# A nanobody interface on a surface-adhesin E family protein

A tyrosine marked the spot on the target where two binder loops met, with asparagines to one side and a hydrophobic surface to the other. The target was a surface-adhesin E family protein from Crenobacter sp. SG2303, and the binder was a 121-residue nanobody. All structures and binding effects described here were computed, and none was measured.

Target sequence: MKTWYLIALATVAAPALASPSHWQTAGKTNNGNIVQVDSANMSSDGDVIHARLRVEYKPPVTVGKIGLVSSMHIDAAFRCRTMETSARQLVMYHDERKNDVALREDLPPDGFGQEPDGSIGDIALHYLCRGYATP

Starting nanobody: QVQLVESGGRLVQTGGSLRLSCAASGDLNSDYLIGWFRQAPGKEREFVAAIPVSGGRTYYADSVAGRFTISRDNAKNTVALQMNSLKPEDTAIYYCAALFKYFGRARIEYWGQGTQVTVSS

This is the structural model for those sequences.
Amino acid sequence: MKTWYLIALATVAAPALASPSHWQTAGKTNNGNIVQVDSANMSSDGDVIHARLRVEYKPPVTVGKIGLVSSMHIDAAFRCRTMETSARQLVMYHDERKNDVALREDLPPDGFGQEPDGSIGDIALHYLCRGYATP
Amino acid sequence: QVQLVESGGRLVQTGGSLRLSCAASGDLNSDYLIGWFRQAPGKEREFVAAIPVSGGRTYYADSVAGRFTISRDNAKNTVALQMNSLKPEDTAIYYCAALFKYFGRARIEYWGQGTQVTVSS
């Protein structure tokens, strides 16, 4: 069983309206996919940032029998001291505007790993960890 | 849809060399890797090597590192596996696969039909 703790306080009484995501563009991958970070869904625990990413595929990509995927959300941890990531959950969308989900997958917390230069995780790390100063 | 067609498997002597090719048809973009897996008689299918469609870092199983080289040919979506210093334990059906790359992980989405490699003693 995975245990994940988000420090953000959620109001249970919020009626039918969820707060909209606040997507901030973090960059593009080497193949032109747009990487965004949800500034409204972040928390910190020491040198680790928990955040949700959005990837917009340019163009949409066919993912095997799952079909055409236009965007993906990734809940992940980002360790700024080592510049490593650990994925927790992903959601692939056929059409995000219609909440048309292609796949939802919970990922075991398999520890932190390094990201290749220009990858989704590398871009997110550089964006999220910009405030993590080294002397 | 994506189809993968392997070629180049044959009988070779121990110590010999062989080059496999994988031709991809269909729409593989730079979010994929193309890789090789193999299945020896009586064993499970195992990873051999992979290369991103976009180029960059290549990946090898420990059992083949230093002997096998994965590369892209001049044509987009075509991948080769150069196998040197072949041993009888390299005898297997070799499968090309397309793996969708996402956030530190890869998911196998397509398989080829396989090509037989036999290394004689």

Residues are numbered sequentially along each chain, not by an antibody scheme. That tyrosine, target Tyr57, touched Asp31 in the binder's CDR1 loop and Phe100 in its CDR3 loop. Each variant was made by swapping binder residues in the parent sequence, meaning the best design so far, and was judged against it.

## CDR1 and the aromatic residues of CDR3

Per the model, Asp31Arg moved binding downward. Binder Asp31 had hydrogen-bonded to target Asn31 and Asn33 and rested against Tyr57, whereas the variant could not be placed reliably. A short carboxylate accepts hydrogen bonds from amides, a role that the long, positive arginine probably could not fill.

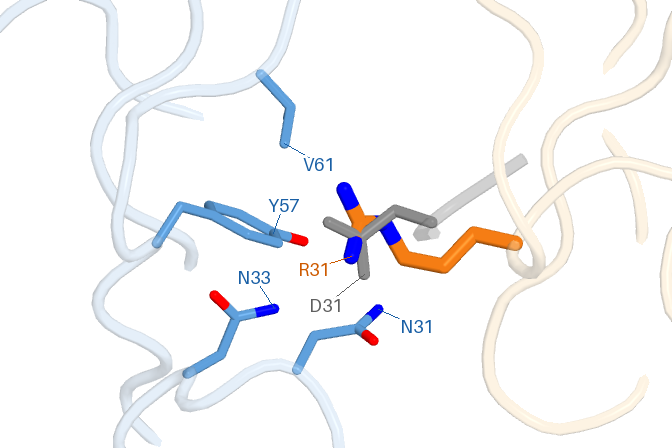
Asp31Arg, with the old side chain in gray, the new one in orange, and target Asn31, Asn33, Tyr57 and Val61 in blue. Here and below, any dashes link polar atoms that lie close in one sampled model; a bond that most other predictions lack is treated as absent in the text.

The predicted effect of Asp31Tyr/Phe103Ile was a reduction in binding. Binder Phe103 had occupied a largely hydrophobic pocket formed by target Leu53, Ile74, Ala76, Phe78, Thr85, Ala87, Ile120 and Gly121. No dependable complex emerged. Isoleucine may have underfilled the pocket, but the aspartate was lost too, so neither swap could be blamed alone.

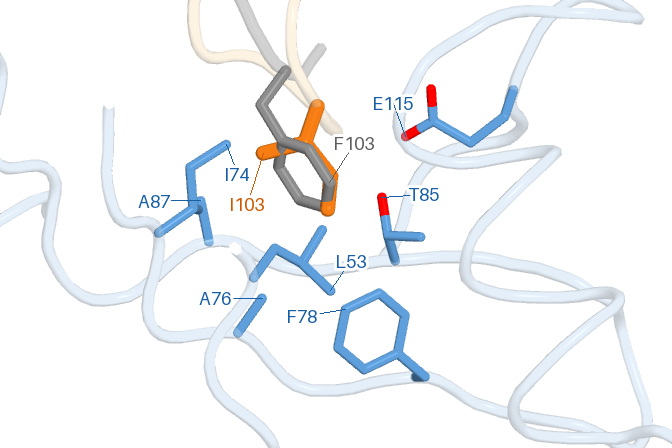
Phe103Ile among target Leu53, Ile74, Ala76, Phe78, Thr85 and Ala87.

With Asp31Phe, the nanobody was expected to bind less avidly than the parent sequence. Its placement was uncertain, but a phenyl ring has no polar group to offer the target's two asparagines. Any stacking on target Tyr57 apparently could not compensate.

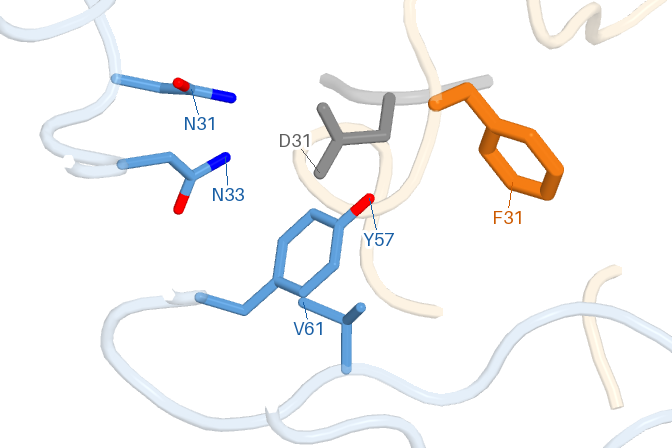
Asp31Phe beside target Asn31, Asn33, Tyr57 and Val61.

Tyr32Phe seemed to leave predicted affinity about where it was. The tyrosine had hydrogen-bonded to the backbone of target Thr62 and Gly64, while phenylalanine leaned on target Val61. Binder Tyr110 picked up a bond to the Thr62 backbone, and binder Glu109 lost touch with Gly64. Gains and losses plausibly cancelled, and the swap was not kept.

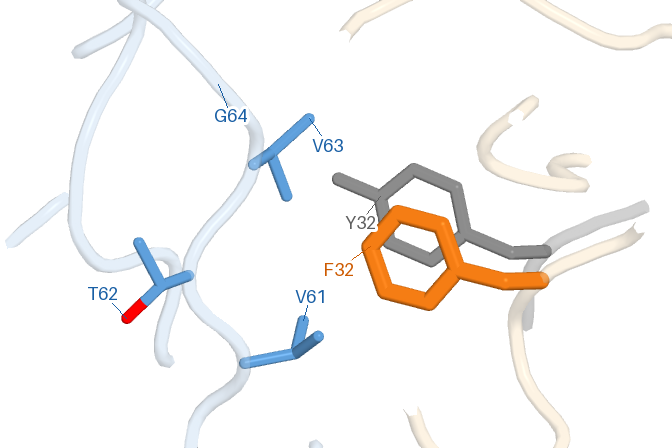
Tyr32Phe along target Val61, Thr62, Val63 and Gly64.

Modelled binding fell after Tyr102Val. Binder Tyr102 had laid its ring on target Met72, Leu90 and Met92 and formed a hydrogen bond with target Glu105. The new contacts could not be established, but valine likely lacked both the reach for that patch and a donor for the carboxylate.

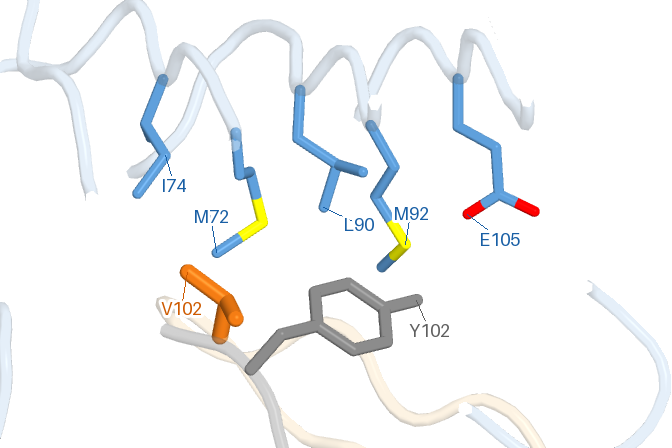
Tyr102Val near target Met72, Ile74, Leu90, Met92 and Glu105.

The computed effect of Phe100Ile was weaker binding. Binder Phe100 had spanned target Tyr57, Val61, Val63 and Met92, and the variant gave no trustworthy arrangement. Isoleucine is also hydrophobic, which suggested that the breadth and flatness of the ring mattered.

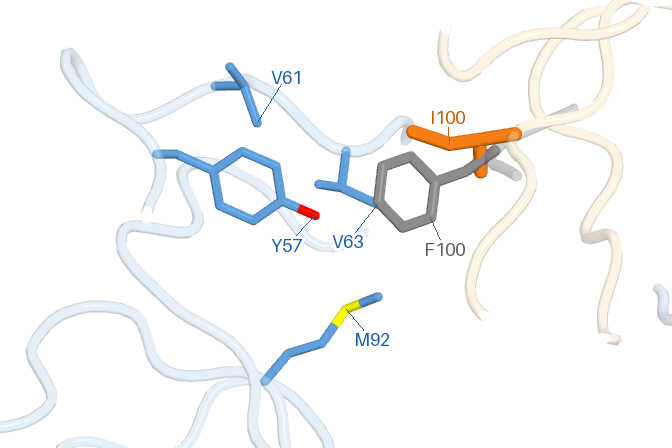
Phe100Ile with target Tyr57, Val61, Val63 and Met92.

The binder carrying Tyr102Asp/Arg107Tyr was predicted to hold the target less tightly than the parent sequence. Its geometry remained unresolved. Aspartate would have removed the ring and put negative charge near target Glu105, while the other swap replaced an arginine that had lain against target Ile66. Either could have contributed.

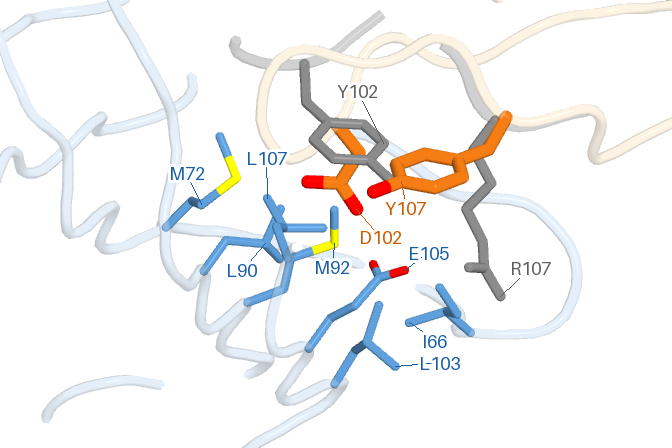
Tyr102Asp/Arg107Tyr laid onto the parent's pose, with target Ile66, Met72, Leu90, Met92 and Glu105.

Asn29Ser/Phe100Leu appeared to leave computed affinity lower. Both original residues had touched target Val61, and neither replacement could be located with confidence. A need for the ring at binder position 100 would fit this result and the isoleucine one, although this pair did not separate the two swaps.

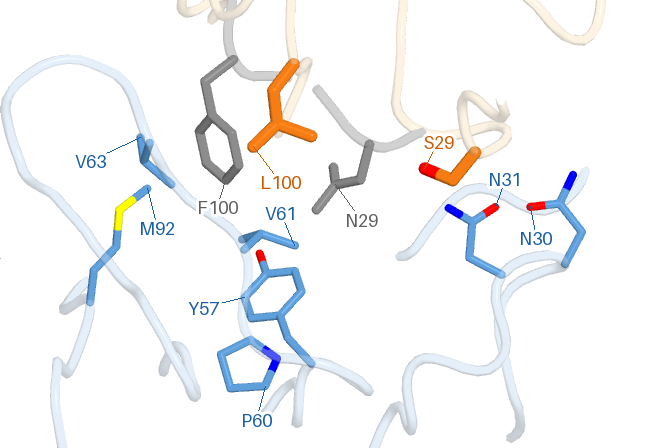
Asn29Ser/Phe100Leu near target Asn31, Tyr57, Pro60, Val61, Val63 and Met92.

After Tyr102Phe, binding moved downward in the model. Only the hydroxyl was removed, yet the complex was no longer well defined. Phenylalanine could in principle still cover the target's methionines and leucine, so the result pointed to the hydrogen bond with target Glu105 as an important part of the tyrosine's job.

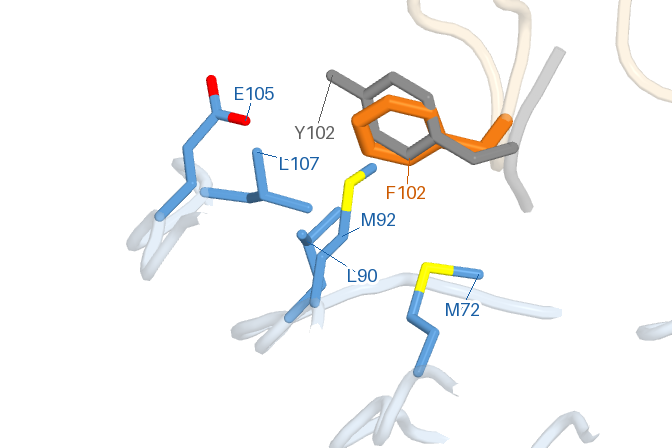
Tyr102Phe superposed on the parent's pose, with target Met72, Leu90, Met92, Glu105 and Leu107.

Tyr32Phe/Tyr102Asn brought a reduction in predicted binding, with no reliable picture of the new contacts. Since Tyr32Phe alone had been roughly neutral, the asparagine was the likelier cause. It can donate hydrogen bonds, but was probably too short to reach target Glu105 and too polar for the neighbouring patch.

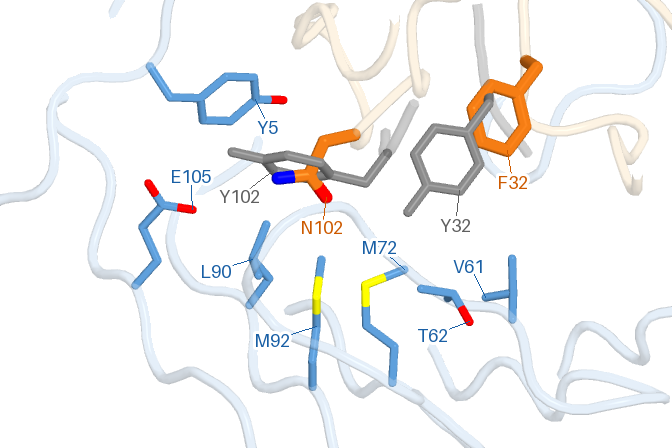
Tyr32Phe/Tyr102Asn with target Val61, Thr62, Met72, Leu90, Met92 and Glu105.

The Asp31Ile variant was expected to bind less avidly than the parent sequence, and its position on the target was unclear. Like arginine and phenylalanine, isoleucine cannot accept hydrogen bonds through its side chain. Losing the links to target Asn31 and Asn33 was the simplest shared explanation.

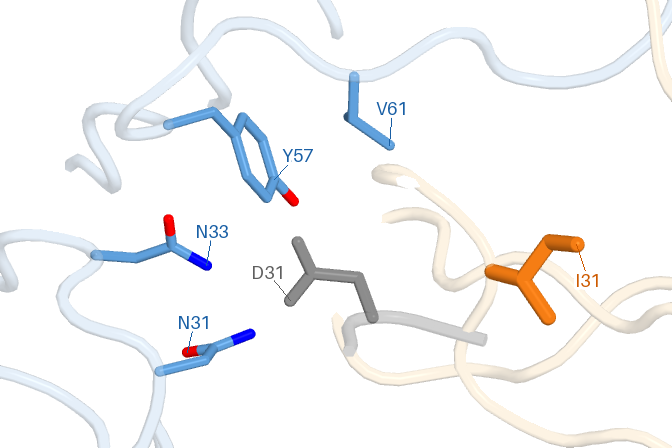
Asp31Ile overlaid on the parent's pose, beside target Asn31, Asn33, Tyr57 and Val61.

Tyr32Val seemed to lower modelled affinity, and yielded no convincing complex. Tyrosine had reached the target backbone at Thr62 and Gly64, and phenylalanine had managed comparably by contacting Val61. The smaller valine presumably did neither well, making the ring more important here than the hydroxyl. The starting design remained the parent sequence.

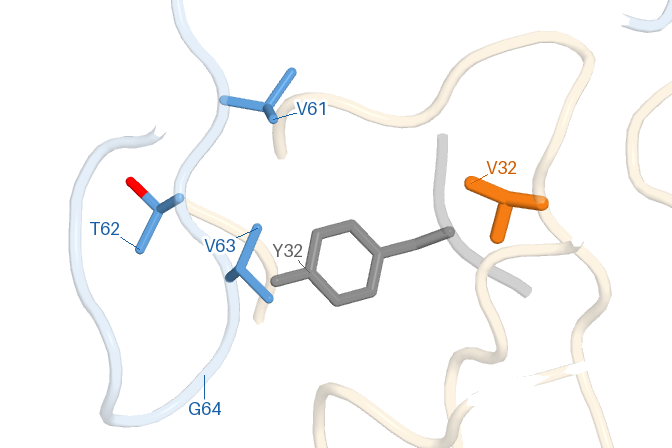
Tyr32Val along target Val61, Thr62, Val63 and Gly64.

## The CDR3 pocket and its rim

Per the model, Lys101Tyr moved binding upward. The lysine had made no steady contact, whereas tyrosine hydrogen-bonded to target Glu115 and settled against Pro116. Aromatic rings pair well with proline, and a rigid side chain may have presented its donor more steadily than a flexible one. This variant became the parent sequence.

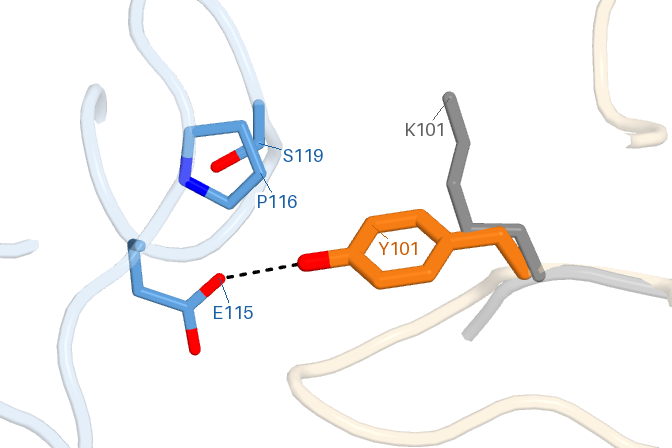
Lys101Tyr beside target Glu115, Pro116 and Ser119.

The predicted effect of Phe103Lys was a large reduction in binding. Phenylalanine had filled the pocket around target Ile74, Ala76 and Ala87, and the variant found no credible fit. Burying a charge among such groups strips away water with little in return, which probably explained the size of the loss. The swap was dropped.

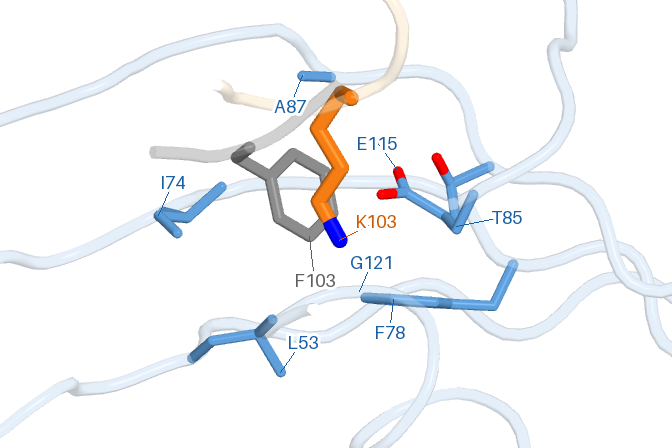
Phe103Lys among target Leu53, Ile74, Phe78, Thr85, Ala87 and Glu115.

With Gly104Lys/Glu109Leu, the binder was expected to bind far more avidly than the parent sequence. Glycine had only grazed target Glu115. Lysine formed a salt bridge with it, lay against target Thr85, and hydrogen-bonded to that threonine's side chain and to the backbone of target Thr85 and Gly113. At binder position 109, glutamate had contacted target Val63 and Gly64, and leucine retained the Val63 contact, plausibly as a better match for a nonpolar neighbour.

CDR1 meanwhile gave up some packing against target Asn31 and Tyr57 and its bond to the Gly64 backbone. Both swaps were carried forward, and neither could be credited separately.

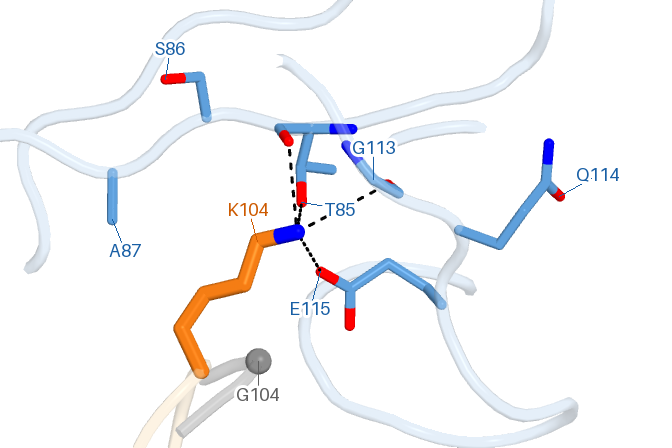
Gly104Lys with target Thr85, Ser86, Ala87, Gly113, Gln114 and Glu115.

Lys104Asn appeared to leave predicted affinity about unchanged. Asparagine lost the salt bridge but kept a bond to the target Thr85 backbone, and its own backbone bonded to target Glu115. Binder Tyr101 regained its Glu115 bond, which had lapsed in the parent sequence, while binder Phe103 traded target Ile120 for Leu53 and Phe78. The positive charge therefore seemed replaceable, though lysine stayed.

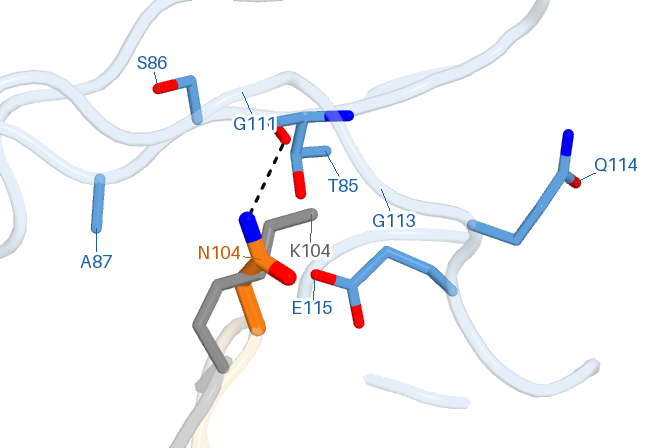
Lys104Asn with target Thr85, Ala87, Gly113 and Glu115.

## The CDR1 edge

Modelled binding rose after Asn29Ser, and the swap was kept. In the parent sequence, the asparagine had hydrogen-bonded to the backbone of target Pro60 and rested on Val61. Serine merely brushed Val61, while binder Lys104 gained a contact with target Ala87. These contacts did not readily explain the improvement. The result did suggest that Phe100Leu had been the liability in the earlier pair, albeit in a different background.

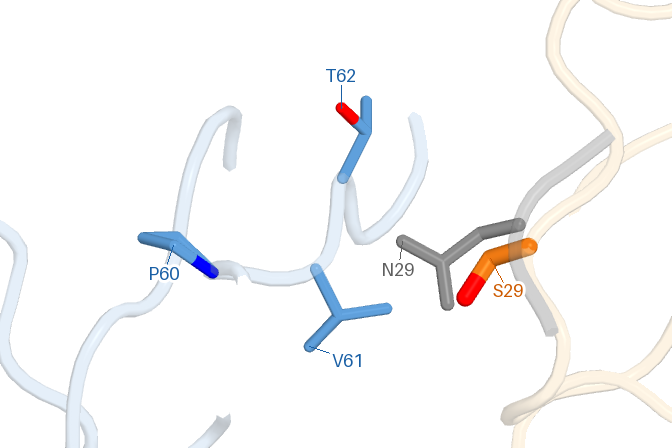
Asn29Ser beside target Pro60, Val61 and Thr62.

## The interface as a whole

The best design combined Asn29Ser/Lys101Tyr/Gly104Lys/Glu109Leu. It was predicted to bind far better than the starting nanobody, and its interface was modelled with confidence.

Final nanobody: QVQLVESGGRLVQTGGSLRLSCAASGDLSSDYLIGWFRQAPGKEREFVAAIPVSGGRTYYADSVAGRFTISRDNAKNTVALQMNSLKPEDTAIYYCAALFYYFKRARILYWGQGTQVTVSS

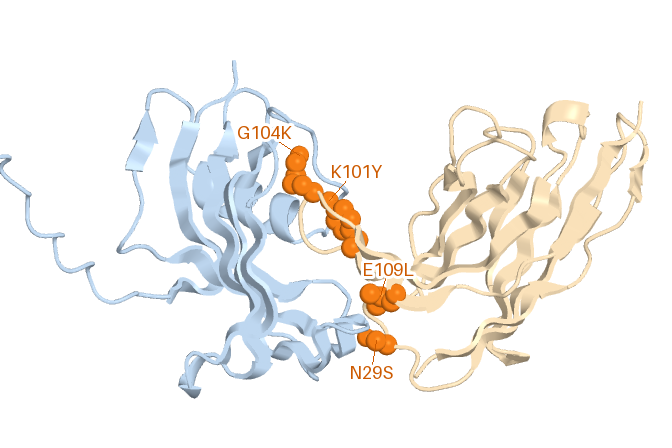
The whole final complex, with the target in pale blue, the binder in pale orange, and side chains that differ from the start as orange spheres.

The predictions favored an aromatic core in the binder's CDR3: Phe100 against target Tyr57, Val61 and Val63, Tyr102 on the methionine-rich patch with its hydroxyl at target Glu105, and Phe103 in the hydrophobic pocket. In CDR1 they favored Asp31 facing the target's asparagines, a ring at position 32, and serine over asparagine at 29. Binder Arg105 and Arg107 ended in salt bridges with target Asp110 and Glu105, respectively, though neither was tested alone.

Around that core, the predictions preferred tyrosine at binder position 101, although its contacts did not persist in the final model. They also favored lysine or asparagine at 104, bonding to the target Thr85 backbone, together with leucine at 109. The swaps they disfavored were bulky or nonpolar replacements for Asp31, aliphatic side chains in place of the interface rings, removal of the Tyr102 hydroxyl and, above all, a positive charge in place of Phe103.